The target is molybdopterin converting factor subunit 1 from an Alphaproteobacteria bacterium.

Target sequence: MKVKYFAWLRQKVGTSEEDVSPPSDVATVQDLVTWLSAQSARHADAFSEAKVFGAAIDKKVATFATPIAGASEVAFFPPFTGG

Starting minibinder sequence: SIMNEIEEYGKKQYGNEIEVRVFDYDDDNYALLIYMKGPGGEFDESYIEYMSPYYAEKVKKKKSVEEIKKLVDESVEEIKKELQ

This is the structural model for those sequences.
Amino acid sequence: MKVKYFAWLRQKVGTSEEDVSPPSDVATVQDLVTWLSAQSARHADAFSEAKVFGAAIDKKVATFATPIAGASEVAFFPPFTGG
Amino acid sequence: SIMNEIEEYGKKQYGNEIEVRVFDYDDDNYALLIYMKGPGGEFDESYIEYMSPYYAEKVKKKKSVEEIKKLVDESVEEIKKELQ
């Protein structure tokens, strides 16, 4: 699957996107965040300092509890306001 | 799709300078994200926090494509003002 980082998250991680193959026990967006955080110090810093951030699965905004099975792409970005 | 059209508009108008992304937020809203791409290769964490403003808001799906393009242009103008 592809992971994309937007705005300040891409600068913290050091790339705007990467291809990953997380283990099958990585089931939700939260599990993916935890697994990505373990991949490098940059990932850990990005997700630690960005305590408030959102995610989308295949361009549809999701929660951290949302399953990622079958996703082509997961994106991370700052929180959206308004509406 | 409207989401693709807005992203293509942003790419055409601002492509090398500004990123415009649209996500499907819920039944009533898109999520509109706009930020300065910046030059490649420089990582200064103090620069990131103080010099990389962004626009991240929900936008009603009832709005026309032209209204959303206008919001994109206005948001880019505000981002550029903050970077002066």
């Amino acid at each position: 699957m592809k992971v994309k980082y937007f705005a300040w998250l891409r600068q913290k991680v050091g790339t705007s996107e990467e291809d990953v193959s997380p283990p099958s026990d990585v089931a939700t967006v939260q599990d993916l965040v935890t697994w990505l955080s373990a991949q490098s110090a940059r990932h850990a810093d990005a997700f630690s300092e960005a305590k408030v951030f959102g995610a989308a699965i295949d361009k549809k905004v999701a929660t951290f509890a949302t399953p990622i099975a079958g996703a082509s792409e997961v994106a991370f970005f700052p929180p959206f306001t308004g509406g | 799709s409207i989401m693709n059209e807005i992203e293509e508009y942003g790419k055409k108008q601002y492509g090398n300078e500004i990123e415009v992304r649209v996500f499907d937020y819920d039944d009533d809203n898109y999520a509109l994200l706009i930020y300065m791409k910046g030059p490649g290769g420089e990582f200064d964490e103090s620069y990131i926090e103080y010099m990389s403003p962004y626009y991240a808001e929900k936008v009603k799906k009832k709005k026309s494509v032209e209204e959303i393009k206008k919001l994109v242009d206005e948001s880019v103008e505000e981002i550029k003002k903050e970077l002066q």

All structures and binding effects described here are inferred by computation, and none has been observed in an experiment.

## Variant 1: positions 54 and 58

Problem: What do Y54R and K58M, both in the binder's third strand, do to the starting design?

Solution: The variant is a far poorer predicted binder, and the starting design remains the parent. In the parent, Y54 lies against target W8 and P78. Binder K58 pairs its backbone with target T81, hydrogen-bonds to the backbone of G82 and rests on G82 and G83. The variant has no reliable bound structure. Putting a charge in place of a ring on a nonpolar patch is a plausible cause, but K58M could also contribute.

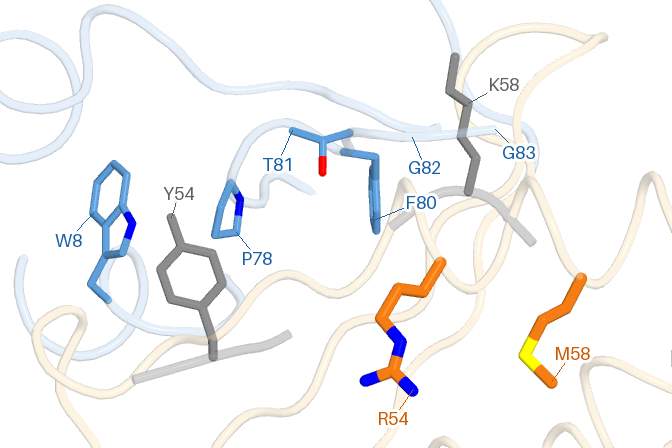
Y54R and K58M laid onto the parent's pose near target W8, P78 and F80 to G83, with old side chains gray, new ones orange and target residues blue. Throughout, dashed lines are the polar contacts of just the one model drawn; only those that persist from model to model count as bonds in the text.

## Variant 2: positions 43 and 48

Problem: How does the binder respond to F43L in a loop and I48L in its second helix?

Solution: Predicted affinity is lower, so neither mutation is kept. Binder F43 covers target Q11 and G14, whereas the smaller leucine reaches only Q11. Binder I48 grazes target Q11, and L48 also brushes K12 and R42. Those light touches may not make up for the lost packing, though the two effects cannot be separated here.

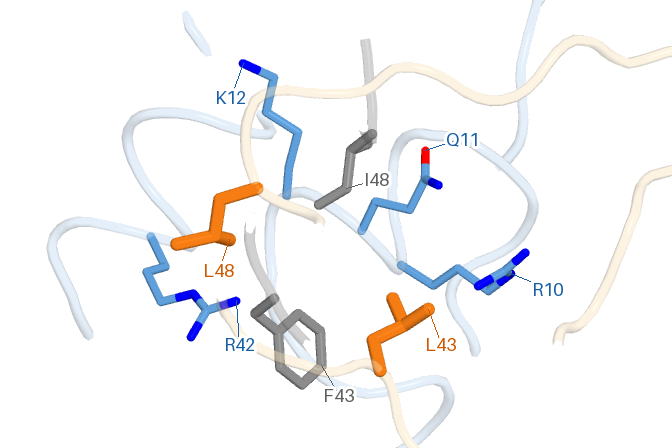
F43L and I48L near target R10, Q11, K12 and R42, with the old binder laid onto the new pose.

## Variant 3: positions 21, 35 and 37

Problem: What follows from R21E in the first strand, Y35E in the second and K37I in the loop after it?

Solution: This variant outperforms the parent in silico and takes its place. Binder E21 keeps the arginine's packing on target F6 and adds salt bridges to K4 and K59, although it sits near the like-charged target E73. Binder E35 still touches target F6, and trades the tyrosine's packing on A7 and R10 for a hydrogen bond to the A7 backbone and a salt bridge with R10.

Binder I37 loses the backbone hydrogen bond that K37 makes to target R10. Elsewhere, the backbone of binder V22 now bonds to target K59, and binder Y54 reaches target A7. Acidic side chains probably suit the basic residues surrounding target F6, but the gain belongs to the three mutations as a set.

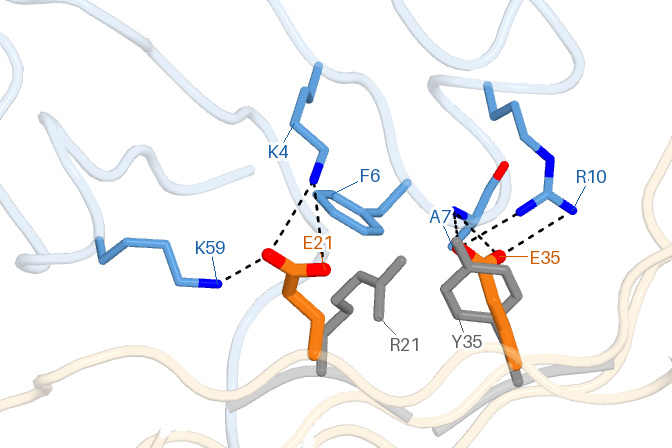
R21E and Y35E with target K4, F6, A7, R10 and K59.

## Variant 4: positions 7 and 57

Problem: Does the prediction shift with E7Y in the first helix and E57I in the third strand?

Solution: Predicted affinity is about the same, and the parent stays. Binder Y7 gives up the salt bridge from E7 to target K59, which also loses its contacts with binder M3 and V22. Binder I57 only skims target F80 and T81, where E57 packs on T81. Meanwhile, binder E19 gains a salt bridge with target R10. Either the lost contacts matter little or the new one offsets them.

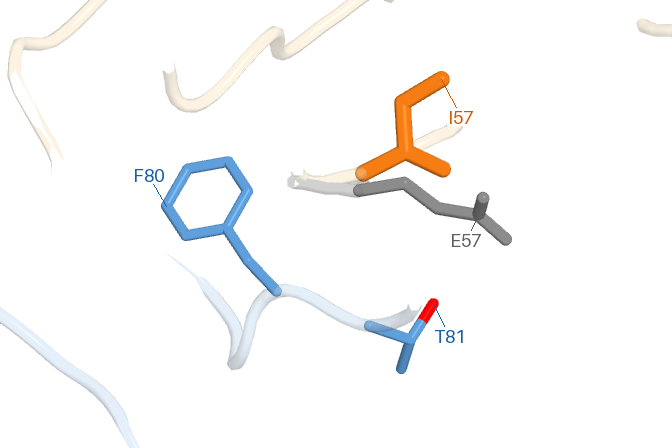
E57I beside target F80 and T81.

## Variant 5: position 33

Problem: What is the effect of L33Q alone, in the binder's second strand?

Solution: By the model, the variant is less likely to bind, and leucine is retained. Binder L33 nestles among target F6, P78 and F80, while glutamine keeps only the F6 contact. These target side chains form a nonpolar surface with little to offer an amide. Because the mutation comes alone, it is good evidence that this position favors hydrophobic packing.

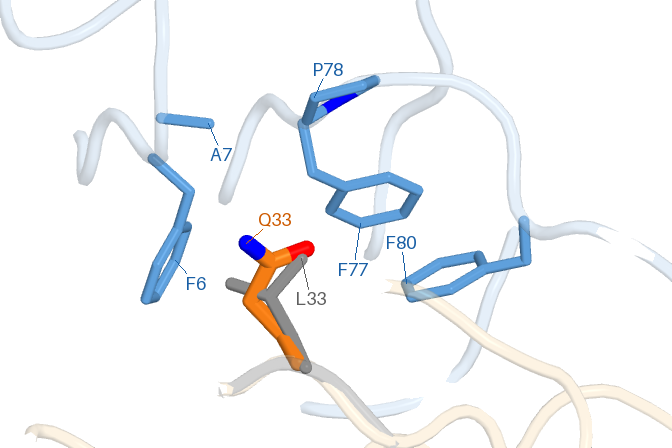
L33Q among target F6, A7, F77, P78 and F80.

## Variant 6: positions 23, 33 and 35

Problem: How do F23M in the first strand and L33R and E35Q in the second fare together?

Solution: Predicted affinity is far lower, and the parent is unchanged. Binder F23 normally fills a broad site lined by target F6, A56, K59, A75, F77 and F80. Methionine lacks its flat ring, R33 brings a charge to the neighboring nonpolar surface, and Q35 cannot form a salt bridge with target R10. Any of these could explain why the model finds no convincing way to dock the variant.

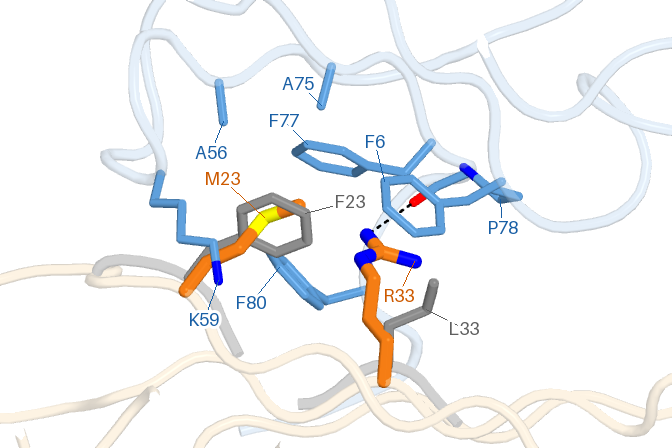
F23M and L33R with target F6, A56, K59, A75, F77, P78 and F80.

## Variant 7: positions 19, 24 and 36

Problem: What happens with E19M and D24P in the first strand and M36V in the second?

Solution: The variant underperforms badly in silico and is dropped. In the parent, binder E19 and M36 only graze target F6 and R10, respectively, but D24 makes backbone-to-backbone hydrogen bonds with target K59 and V61. The variant's placement on the target is uncertain. Proline has no amide hydrogen to donate and tends to distort strands, which makes D24P the likeliest cause, though it is not tested alone.

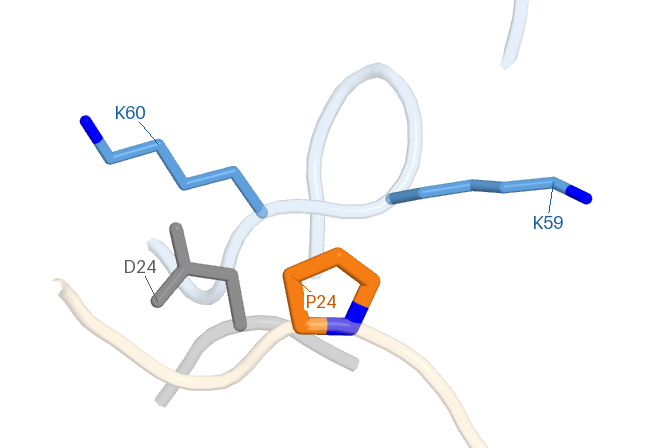
D24P next to target K59 and K60.

## Variant 8: position 43

Problem: What does the loop mutation F43L do by itself in the current parent?

Solution: It is about as good a predicted binder as the parent, which keeps F43. The phenylalanine here contacts target Q11, K12 and G14, and leucine shifts to R10 and Q11. Binder M3 also loses its packing on target K59. A ring seems unnecessary at position 43. The decline in variant 2 may therefore stem from I48L or the combination, although that variant has a different parent.

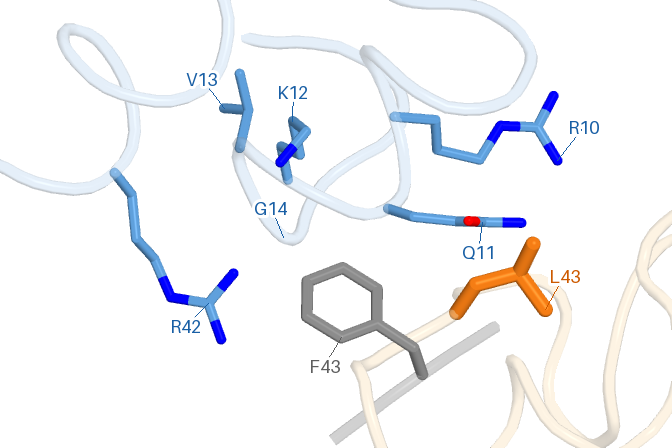
F43L near target R10 to G14 and R42.

## Variant 9: position 32

Problem: What comes of L32A in the binder's second strand?

Solution: The variant performs on a par with the parent in silico and is not adopted. Leucine and alanine both make only glancing contact with target F80. Binder M3 loses its packing on target K59, and binder E35 its packing on target F6, with no evident net cost. Neighboring side chains in a strand point opposite ways, which may explain why position 32 is more forgiving than 33.

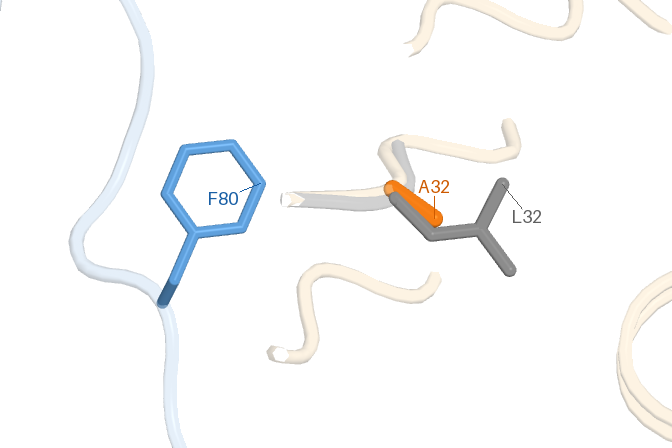
L32A near target F80.

## Variant 10: positions 21 and 56

Problem: How do E21N in the first strand and A56E in the third affect the design?

Solution: The result is a poorer predicted binder, so the parent stands. Binder N21 still packs on target F6 but loses the salt bridges to K4 and K59. Binder E56 stays against target F80 and hydrogen-bonds to T81, yet the backbone-to-backbone pairing of both binder positions 56 and 58 with T81 disappears.

Binder E19 gains a salt bridge with target R10, and binder E35 gains packing on target A7, but evidently these do not compensate. The lost charge, the disturbed backbone pairing or both may be responsible.

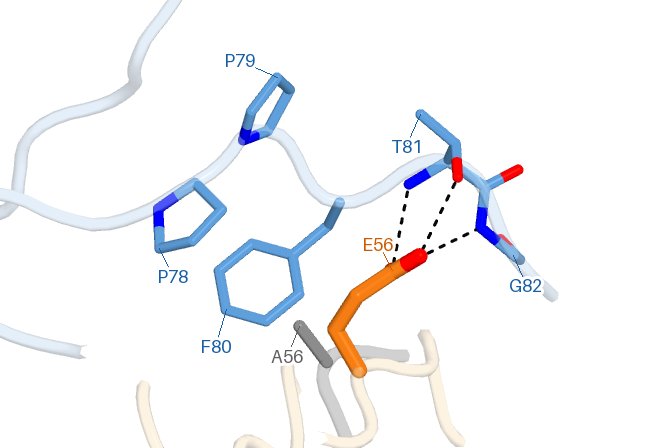
A56E alongside target P78 to G82.

## Variant 11: positions 23 and 35

Problem: What is the outcome of F23P in the first strand with E35W in the second?

Solution: The model rates this variant far less likely to bind, and neither mutation is carried forward. No dependable bound arrangement emerges. Proline cannot fill the site that binder F23 occupies between target F6, F77 and F80, and it may bend the strand next to binder D24. Tryptophan at 35 adds bulk and removes the charge that pairs with target R10. Both mutations are plausible causes.

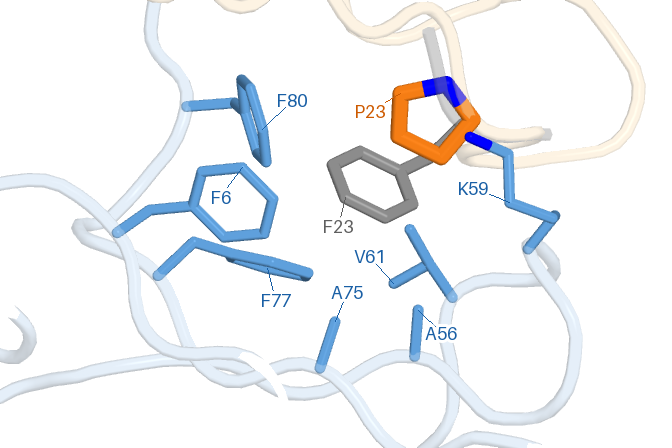
F23P laid onto the parent's pose among target F6, A56, K59, V61, A75, F77 and F80.

## Variant 12: position 55

Problem: How does Y55R, in the binder's third strand, compare with the parent?

Solution: Predicted affinity is higher, and this variant becomes the parent. Neither tyrosine nor arginine at this position makes lasting contact with the target, so the contacts do not explain the gain. An indirect effect on the strand that carries binder Y54 and A56 is possible.

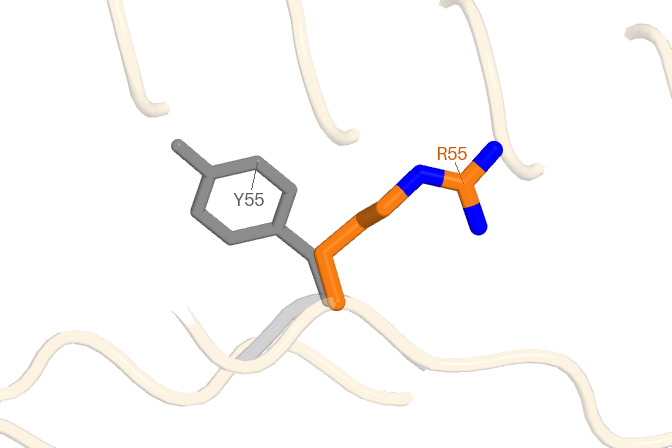
Y55R, with no target residue close enough to be drawn.

## Variant 13: positions 36 and 51

Problem: What do M36F in the second strand and M51P in a loop do together?

Solution: The variant is a better predicted binder, and both mutations are carried forward. Binder F36 loses the methionine's faint contact with target R10. Binder P51 lightly touches target Q11, where M51 has no steady contact, and the backbone of neighboring binder S52 gains a hydrogen bond to Q11. Proline may hold the loop in a shape suited to that bond, but F36 could also help through packing within the binder.

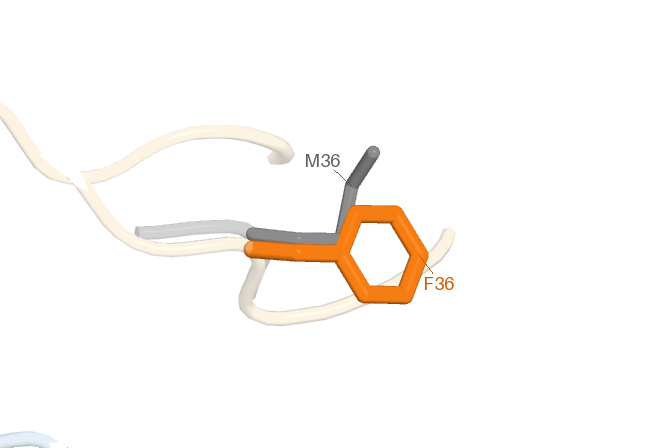
M36F, with no target residue near enough to be shown.

## Variant 14: position 48

Problem: What does I48F in the binder's second helix change?

Solution: By the model, the variant is about as likely to bind as the parent, so I48 remains. Isoleucine brushes target Q11 and R42, while phenylalanine packs properly on Q11. At the same time, binder F43 loses its own packing on Q11. One contact appears simply to replace the other.

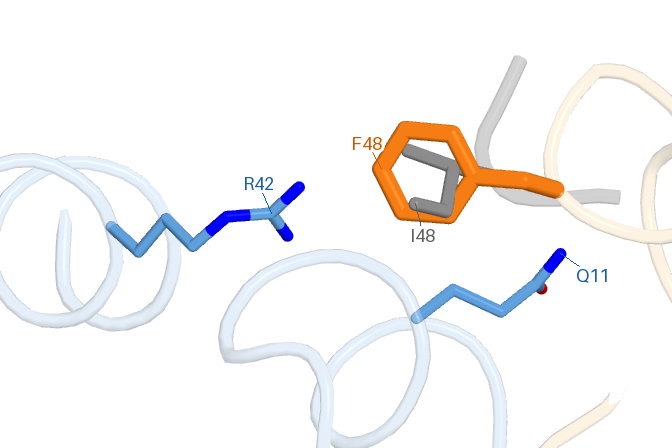
I48F with target Q11 and R42.

## Variant 15: positions 23, 33 and 35

Problem: Where do F23K in the first strand and L33S and E35Y in the second leave the design?

Solution: Predicted affinity falls far below that of the parent, which is kept. The model cannot place this variant with confidence. Binder K23 would put a positive charge into a largely nonpolar site beside target K59, and S33 is small and polar where leucine covers target F6 and F80. Tyrosine at 35 forfeits the salt bridge to target R10, but the starting design docks with that same residue, so suspicion falls mainly on the other two mutations.

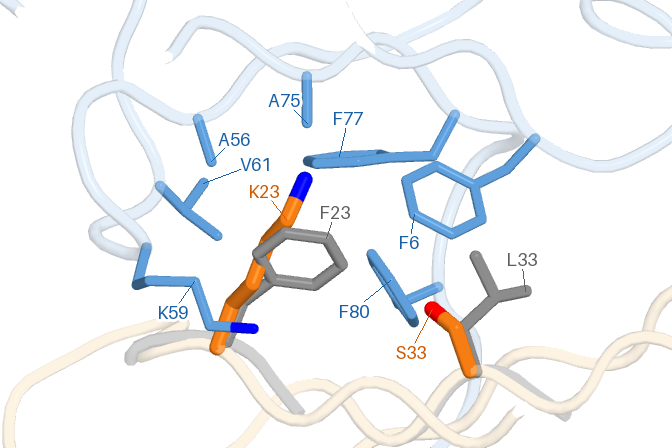
F23K and L33S laid onto the parent's pose near target F6, A56, K59, V61, A75, F77 and F80.

## Variant 16: position 57

Problem: What is the effect of E57Q in the binder's third strand?

Solution: Predicted affinity is essentially unchanged, and the parent keeps E57. Glutamate and glutamine both just skim target F80 and T81. Together with variant 4, this suggests that the charge at position 57 matters little.

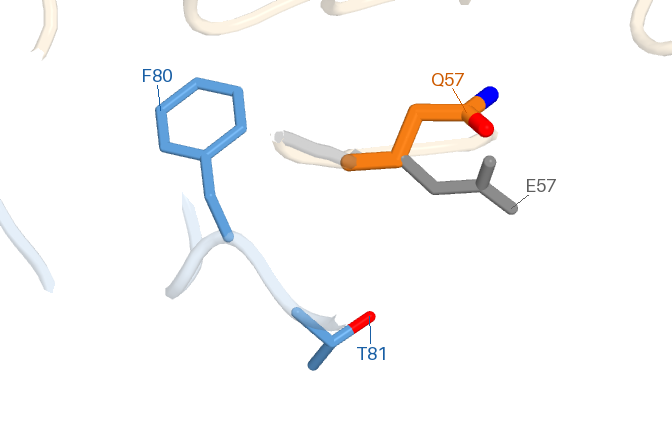
E57Q close to target F80 and T81.

## What this target wants

The best design is variant 13, which carries R21E, Y35E, M36F, K37I, M51P and Y55R. It is a far better predicted binder than the starting design, and its interface is modelled with confidence.

Final sequence: SIMNEIEEYGKKQYGNEIEVEVFDYDDDNYALLIEFIGPGGEFDESYIEYPSPYRAEKVKKKKSVEEIKKLVDESVEEIKKELQ

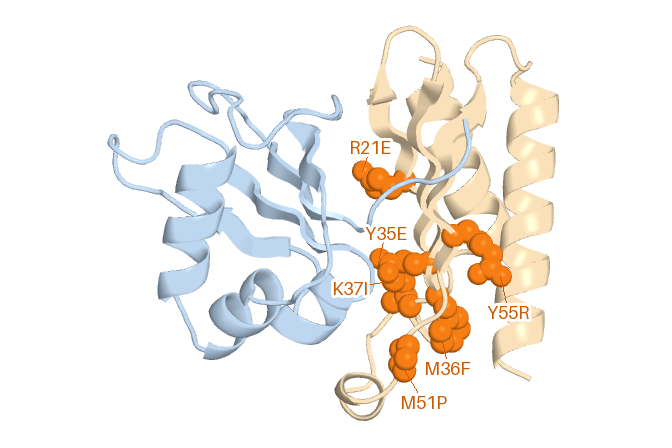
The whole final complex, with the target pale blue, the binder pale orange and side chains that differ from the start as orange spheres.

The predictions favor a hydrophobic center. Binder F23 sits among target F6, F77 and F80, with L33 on F6 and F80, and Y54 on A7, W8 and P78. Binder Y25, A31 and A56 also cover target F80. The evidence is most direct for a nonpolar side chain at 33, since the rings at 23 and 54 are only ever replaced alongside other mutations.

Around that center, the predictions favor acidic side chains at binder positions 21 and 35, facing target K4, K59 and R10. They also favor intact backbone pairing, from binder D24 to target K59 and V61 and from binder A56 and K58 to target T81. Binder R55 and the pairing of F36 with P51 are favored despite little direct contact, while positions 7, 32, 43 and 57 tolerate some substitution.

The changes to avoid, by these predictions, are polar or charged residues in the hydrophobic center, proline at binder position 23 or 24, and combinations that remove the charge at 21 while enlarging the small side chain at 56.